Substitutions in a minibinder against a cystatin-B-like protein

Our target was a cystatin-B-like protein from Polypteridae, possibly a single domain of it: MAEVHGGWTAIKPADSNVKAICKEVRPDVEKRVGKSFEEFTPLQYTSLQKKGIDYWIKVHVGGEDSLHMKAHHSFGTFGEGTKIIIVDAKKSADELVPK

Our starting binder had 94 residues: SLASFSRPTLLLAYVLAYNMIEYRRRQRQQGNAAVSDDDAKEDAILISLMKRIDERLGDDDDDDEDNVISDDILAKYSDYESNKRFVRAFLRQQ

Folding the sequences together gives this model.
């Protein structure tokens, strides 16, 4: 099993929760990058529990290209929502490493 | 008073209280269990506790050791009963 330092979980395949997060943030990501993607498929993620949750997500965007994205999800008690923090353009072969 | 607790302890109490509230909400939505008047009263106490802890912890933008809960620690509180036990003990001490 791959170990991840700093309290991050092991790398996991995208699940229904991460897929929903990616659907929610896709418009913001496209705006930030300055283009619309024909493909936007979450592949893997790791997460870090704080008061909310930080997600570090690998998203396939077509061909050999992927994004590595950091998103923060706030709990619903105090204003639920997900914000994009970082978007890095990567190759699909690049290993997902949280930062 | 919350002043006597460390930041890691406050953070754990915050997260586990949220988990309790969310678990009960999901049970109500699924029709698997009736929410008692005692549960509803406790949820109100937990929401108030979370607000008080939130005010002491501040913004969630620092990945310092004292502002995160490692996966190893979370694994120790992986079920509702363990969450409930911790939070109720915390409430008695604060």
């Amino acid at each position: 099993m791959a170990e991840v330092h700093g309290g991050w979980t092991a790398i996991k395949p995208a699940d229904s929760n991460v897929k929903a997060i990616c659907k929610e943030v896709r418009p913001d990501v496209e705006k930030r990058v300055g283009k619309s993607f024909e493909e936007f498929t979450p592949l893997q993620y790791t997460s870090l529990q704080k008061k909310g949750i930080d997600y570090w997500i690998k998203v396939h965007v077509g061909g050999e290209d992927s994004l590595h994205m950091k998103a923060h999800h706030s709990f619903g008690t105090f204003g639920e929502g997900t914000k994009i923090i970082i978007v890095d353009a990567k190759k699909s072969a690049d290993e997902l490493v949280p930062k | 008073s919350l002043a006597s607790f460390s930041r890691p302890t406050l953070l754990l109490a915050y997260v586990l209280a949220y988990n309790m509230i969310e678990y009960r909400r999901r049970q109500r939505q699924q029709g698997n269990a009736a929410v008692s008047d005692d549960d509803a009263k406790e949820d109100a106490i937990l929401i108030s506790l979370m607000k008080r802890i939130d005010e002491r912890l501040g913004d969630d933008d620092d990945d310092d050791e004292d502002n995160v809960i490692s996966d190893d620690i979370l694994a120790k509180y992986s079920d509702y009963e363990s969450n409930k036990r911790f939070v109720r003990a915390f409430l008695r001490q604060q």

The site took in the target's loop around G7 and T9, a strand carrying L48 and Q49, the lysines K50 and K51 just beyond, and two exposed phenylalanines, F75 and F78. The binder's first two helices faced the target's K51 and the phenylalanines, while a long acidic loop and the start of helix 3 followed the strand toward G7. Both chains had a K51, so I will specify which I mean.

Every structure and outcome here is a model's prediction, plausible but never checked by experiment.

1. The V35A/L49I variant was compared with the starting binder, and its predicted binding was judged equivalent. Neither binder position, 35 in a loop or 49 in helix 2, held a steady contact before or after, which probably explains the indifference. Binder D54 picked up a contact with target F78, but the starting design stayed.

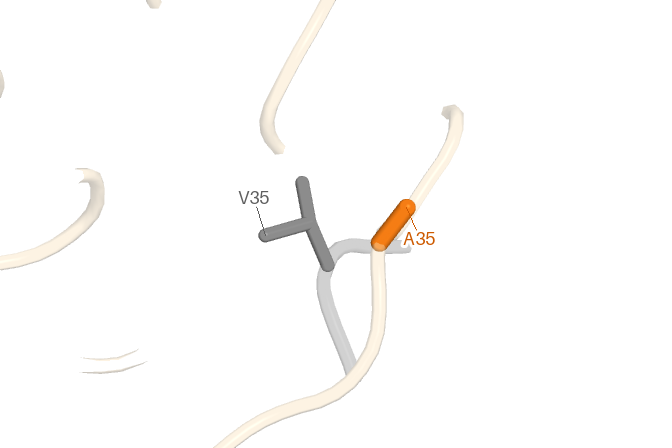
V35A, with the old binder laid onto the new pose, the old side chain gray and the new one orange; no target residue, blue in these close-ups, is near enough to draw. Each close-up shows one of several predicted models, with close polar atoms joined by dashes; the description keeps to bonds found in a majority of the models.

2. Introduced into the binder, V68W/D71Q gave an improved predicted affinity. In the long loop, valine had reached only target L48, whereas tryptophan also covered G6 and G7. Glycines leave their backbone exposed, a likely resting place for a flat ring. In helix 3, Q71 stayed against target T9 and hydrogen-bonded to G7's backbone, replacing a bond between the two main chains. Binder D63 also lost an unfavorable approach to target D54. The credit could not be divided, and the pair became the best design so far.

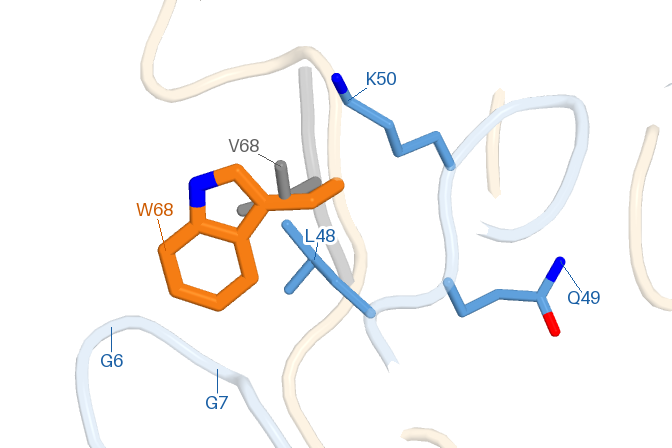
V68W beside target G6, G7 and L48.

3. When we put Y14L/W68E into the binder, predicted affinity fell sharply. Leucine in helix 1 kept tyrosine's contacts with target K51 and F75 and added F78, though it lost a hydrogen bond to F75's backbone. Glutamate at 68 retained only L48. Uncovering the two glycines was a plausible cost, though not an isolated one, and we discarded the pair.

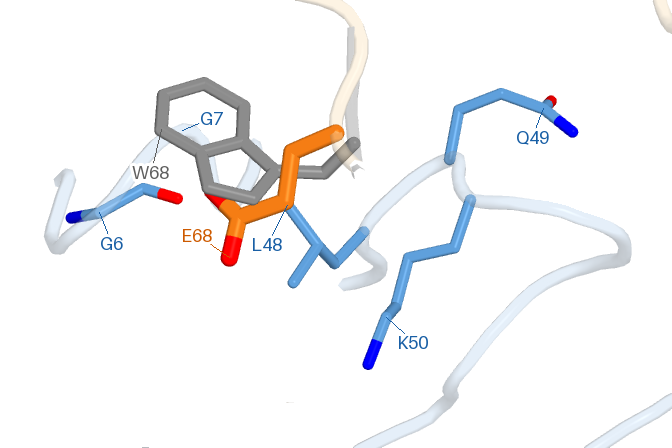
W68E beside target G6, G7 and L48.

4. With L57Y/Q71F swapped in, the design ended up a much weaker binder in the model. Tyrosine in helix 2 leaned on target K51, as leucine had. Phenylalanine at 71 still met target T9 but, having no polar group, gave up the hydrogen bond to G7. That loss or the extra bulk may have hurt, and neither substitution was kept.

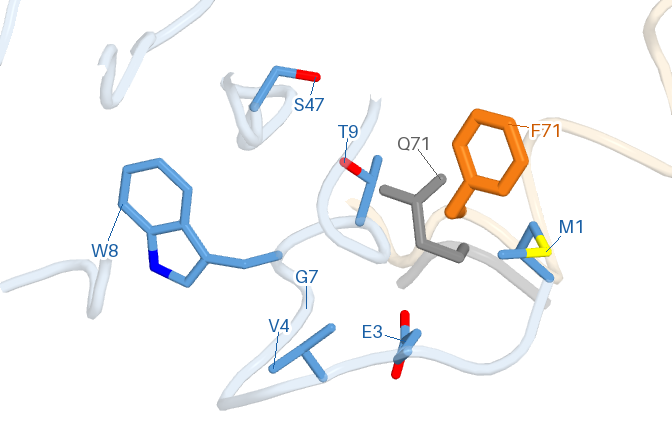
Q71F near target G7, W8 and T9.

5. The computed verdict on K51E/W68H was that binding worsened. Reversing the charge of binder K51, in helix 2, preserved its contact with target F78. Histidine at 68 held L48 and hydrogen-bonded to G6's backbone, but no longer lay across the glycines. A polar bond was perhaps a poor exchange for the broader ring, so the second design remained our base.

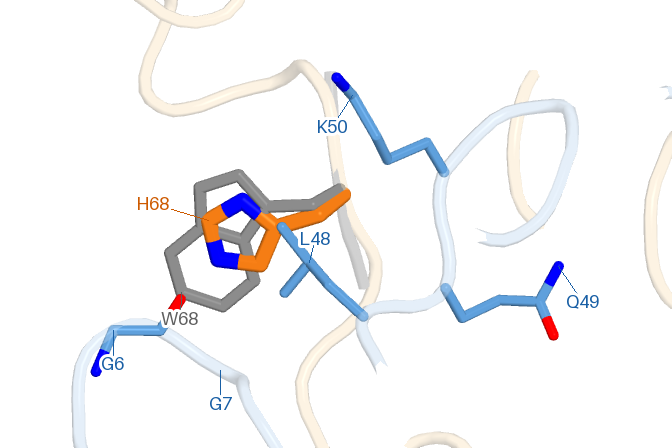
W68H near target G6, G7 and L48.

6. L11E/N67L was predicted to weaken binding greatly. L11, in helix 1, had rested against target K51; glutamate hardly reached it, despite the opposite charge. In the loop, leucine at 67 met target K50, which asparagine had only brushed. The whole pose changed, making blame hard to assign, but position 11 seemed to need nonpolar contact with the lysine's hydrocarbon stem. We dropped both.

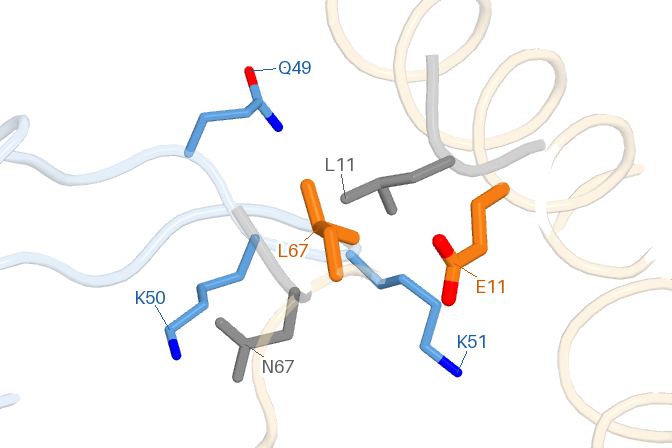
N67L and L11E with target Q49, K50 and K51.

7. Set against the best design so far, K51M/D60E was judged equivalent in predicted binding. Methionine added target T77 to the F78 contact. In the loop, D60 had by now only grazed target K51 and H72, while the longer glutamate settled against that lysine, as did binder D54. These extra contacts brought no evident benefit, and the pair was not adopted.

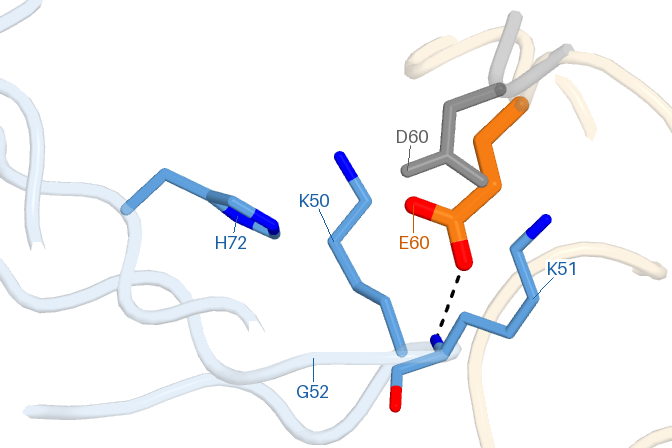
D60E near target K50, K51 and H72.

8. Y14F/Y18W, both in helix 1, improved the modelled affinity. Phenylalanine at 14 lost the hydrogen bond to target F75's backbone but touched F78 as well as K51 and F75. Tryptophan at 18 extended tyrosine's reach from F75 to G76, and binder D54 gained F78. Broader coverage of this hydrophobic patch apparently outweighed the lost bond. This became the best design so far.

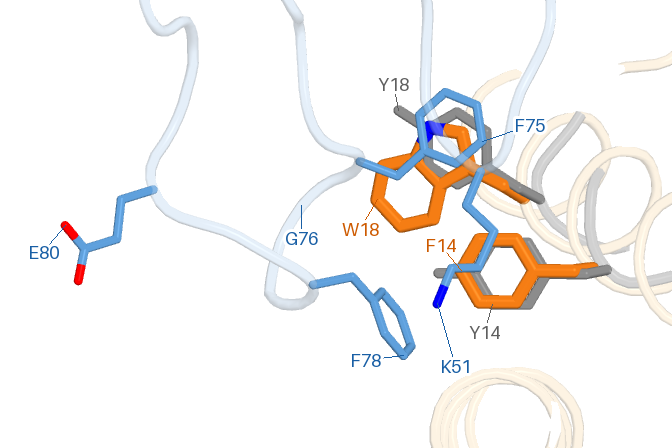
Y14F and Y18W against target K51, F75, G76 and F78.

9. When F14M/E55V went into the binder, predicted affinity rose. Methionine touched the same target residues as phenylalanine, K51, F75 and F78, and position 55 in helix 2 made no steady contact either way. The differences lay nearby: binder W18 and I47 gained target T77, M50 moved from F78 to F75, binder K51 let go of F78, and I69 lost its packing against Q49. Flexible methionine may have let the helices settle better, or helix 2 may have benefited from losing a charge. Both substitutions were carried forward into the new best design so far.

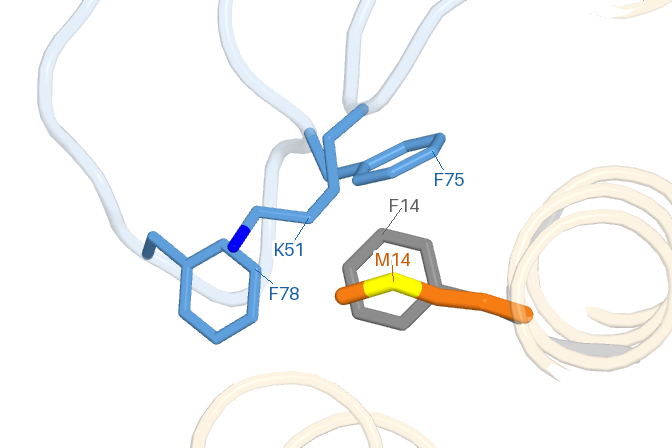
F14M among target K51, F75 and F78.

10. Swapping in M14Q/I69K left a far weaker predicted binder. The model could not place it reliably, so there were no new contacts to read. M14 had sat among target K51, F75 and F78, surroundings probably ill suited to an amide. Loop residue I69 had paired its backbone with target Q49, and lysine may have unsettled that pairing. The pair was discarded.

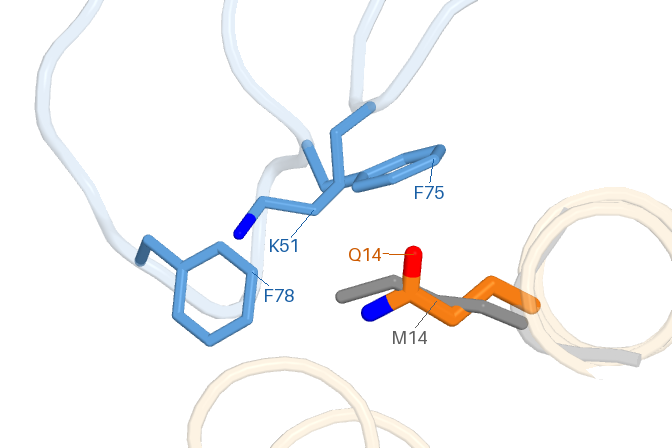
M14Q laid onto the earlier design's pose, with target K51, F75 and F78.

11. For L57V/L74W, the computed verdict was much worse binding. The shorter valine lost leucine's contact with target K51, and its branched shape is also less suited to a helix. Tryptophan in helix 3 met Q49, just as leucine had. Binder I69 regained its packing on Q49, while W68 lost a contact with target H5. Lost cover of the lysine was one likely cost, and both leucines stayed.

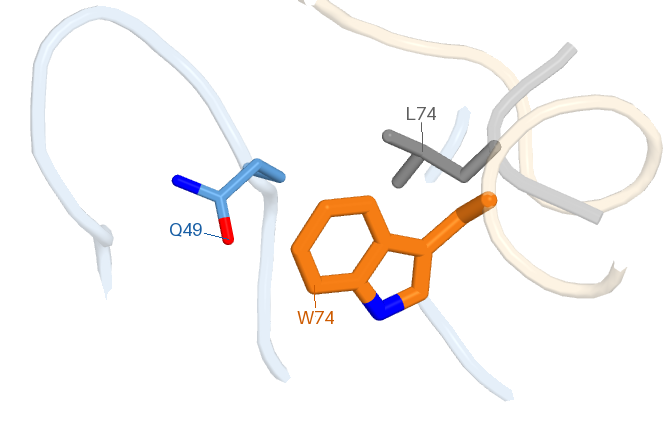
L74W beside target Q49.

12. I47D/Q71K weakened predicted binding considerably. In helix 2, aspartate traded isoleucine's packing on target T77 for a hydrogen bond. Lysine at 71 lost the bond to G7 and only skimmed W8 and T9. Among other shifts, binder W18 left T77 and W68 left H5. Charged groups seemed poor replacements at these spots, though either could have dominated, and we kept neither.

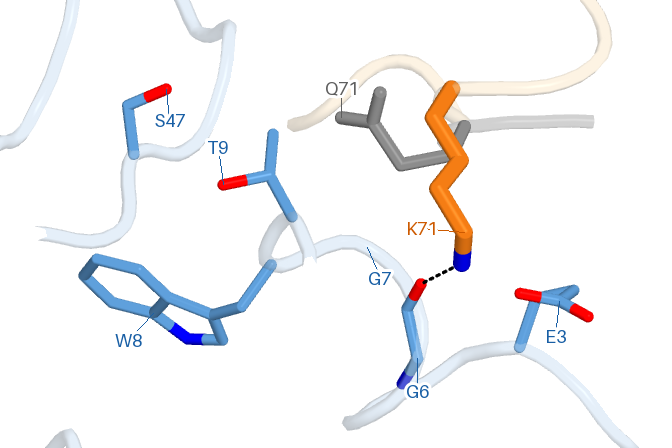
Q71K near target G7, W8 and T9.

13. The D63E/S70F variant was weighed against the best design so far, and its predicted binding was judged far worse. Loop position 63 had no steady contact in either form. S70 had lightly touched target G6 and G7, whereas phenylalanine lay on Q49. Binder Q71 gained contacts with G7, L48 and Q49, but W68 lost G7 and L48, and I69 lost its backbone bond to Q49. The bulky ring probably pushed the loop out of register, and the design was dropped.

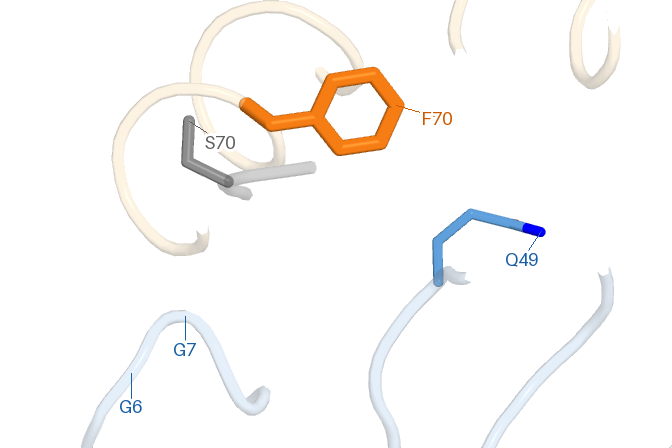
S70F with target G6, G7 and Q49.

14. Introduced together, I69Y/Q71T severely compromised the predicted affinity. No trustworthy pose emerged, leaving only the old contacts as a guide. Those were I69's backbone bond to target Q49 and Q71's hold on G7 and T9. Threonine may have been too short, or tyrosine too bulky for the loop. Neither went forward.

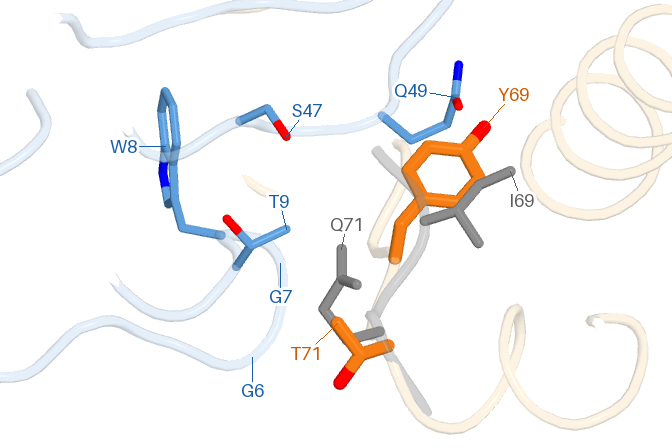
Q71T and I69Y laid onto the earlier design's pose, near target G7, T9 and Q49.

15. When we put in L11I/K51P, modelled affinity dropped steeply. Isoleucine at 11 met target K50 instead of K51. Proline touched T77, which the binder's lysine had only grazed, but proline tends to disrupt helices. Although binder D60 gained contacts with both target lysines, M14 and V15 lost F75, and I47 lost T77. A distorted helix 2 could account for this, so we learned little about isoleucine alone. We set the pair aside.

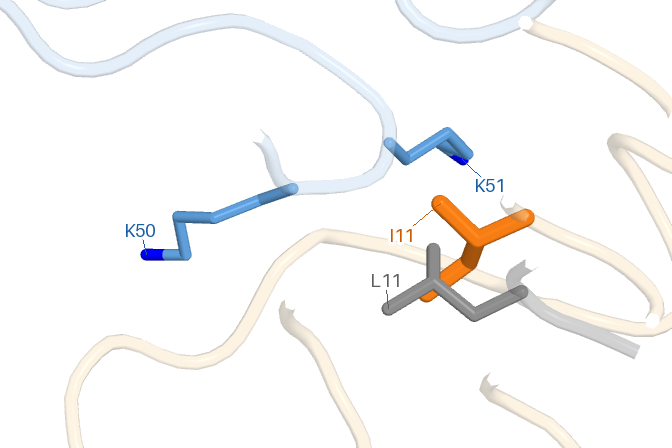
L11I beside target K50 and K51.

16. With L11K/N67S, the design ended up binding much more weakly in the model. Lysine at 11 made no steady contact, perhaps repelled by target K51. Serine at 67 went beyond asparagine's glancing contacts, touching L48 and bonding to Q49's backbone, and binder W68 also paired with Q49. However, M14 and L57 lost target K51, and V15 lost F75. The loop's gains apparently could not offset the helices' losses, and we rejected the design.

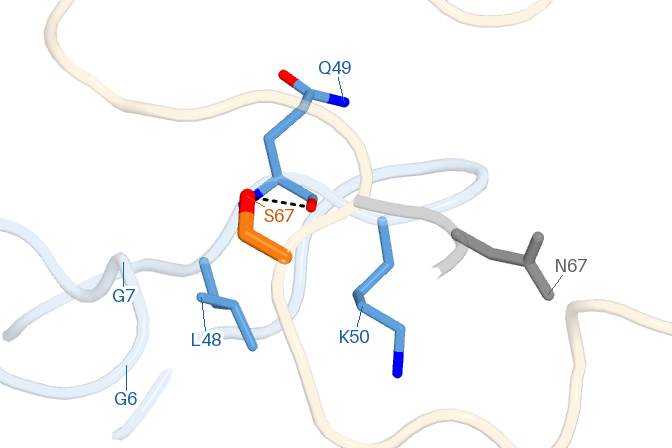
N67S near target L48, Q49 and K50, with the old binder laid onto the new pose.

17. The computed verdict on L11F/G58S was that binding worsened greatly. The model found no dependable pose. L11 had lain against target K51, and G58, just past helix 2, had hydrogen-bonded to that lysine through its backbone. Phenylalanine may have crowded the site, or serine may have resisted a turn that glycine allowed. Both original residues stayed.

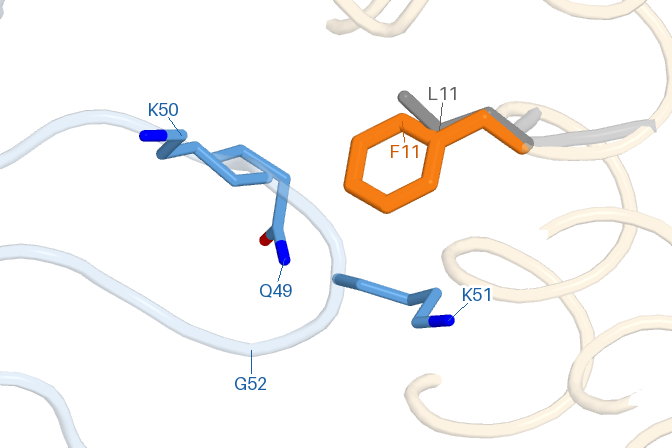
L11F laid onto the earlier design's pose, near target Q49, K50 and K51.

18. V15Y/D63T was predicted to weaken binding markedly. Tyrosine in helix 1 touched target Q49 and F75, as valine had, position 63 again made no steady contact, and binder I69 regained packing on Q49. The contacts did not explain the loss, though crowding at 15 was possible. This pair was not kept.

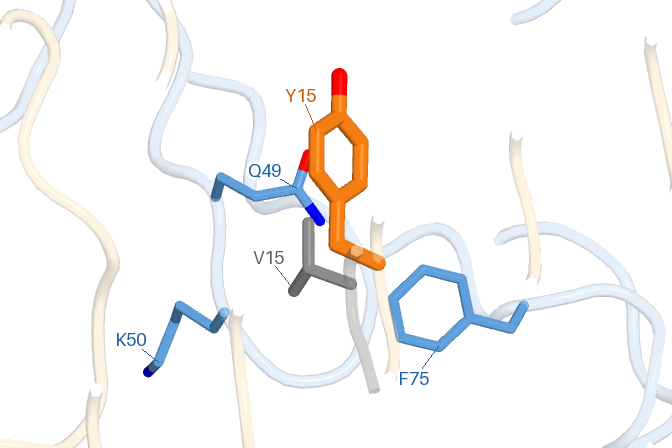
V15Y near target Q49, K50 and F75.

The best design overall was the ninth, carrying Y14M/Y18W/E55V/V68W/D71Q. It was predicted to bind far better than the start, and its interface was modelled with confidence.

Its sequence was: SLASFSRPTLLLAMVLAWNMIEYRRRQRQQGNAAVSDDDAKEDAILISLMKRIDVRLGDDDDDDEDNWISQDILAKYSDYESNKRFVRAFLRQQ

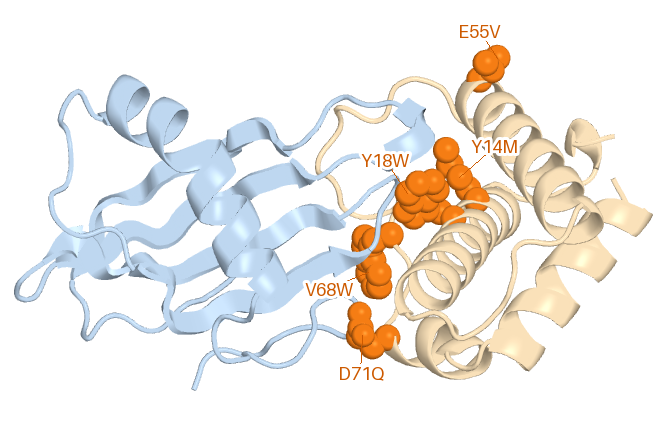
The final complex, with the target pale blue, the binder pale orange and the side chains that differ from the start as orange spheres.

So what did this target want? Since substitutions always came in pairs, these preferences are inferences. Over target F75, G76, T77 and F78, the predictions favored a nonpolar surface: flexible methionine at binder 14, compact valine at 15 and tryptophan at 18, supported by I47 and M50.

Around target K51, they favored leucines at binder 11 and 57 against the lysine's stem, D54 for a salt bridge, and G58 for a backbone hydrogen bond. Along the strand and glycine loop, they favored tryptophan at 68 spanning target H5 to G7 and L48, I69 pairing its backbone with Q49, and L74 resting on Q49. At 71 they favored glutamine, long, neutral and able to bond to G7.

The predictions argued against charge at binder 11, 47 and 68, a polar side chain at 14, added bulk at 15 or 70, and proline within helix 2. Above all, they disfavored new contacts bought at the expense of the packing around target K51, F75 and the two glycines.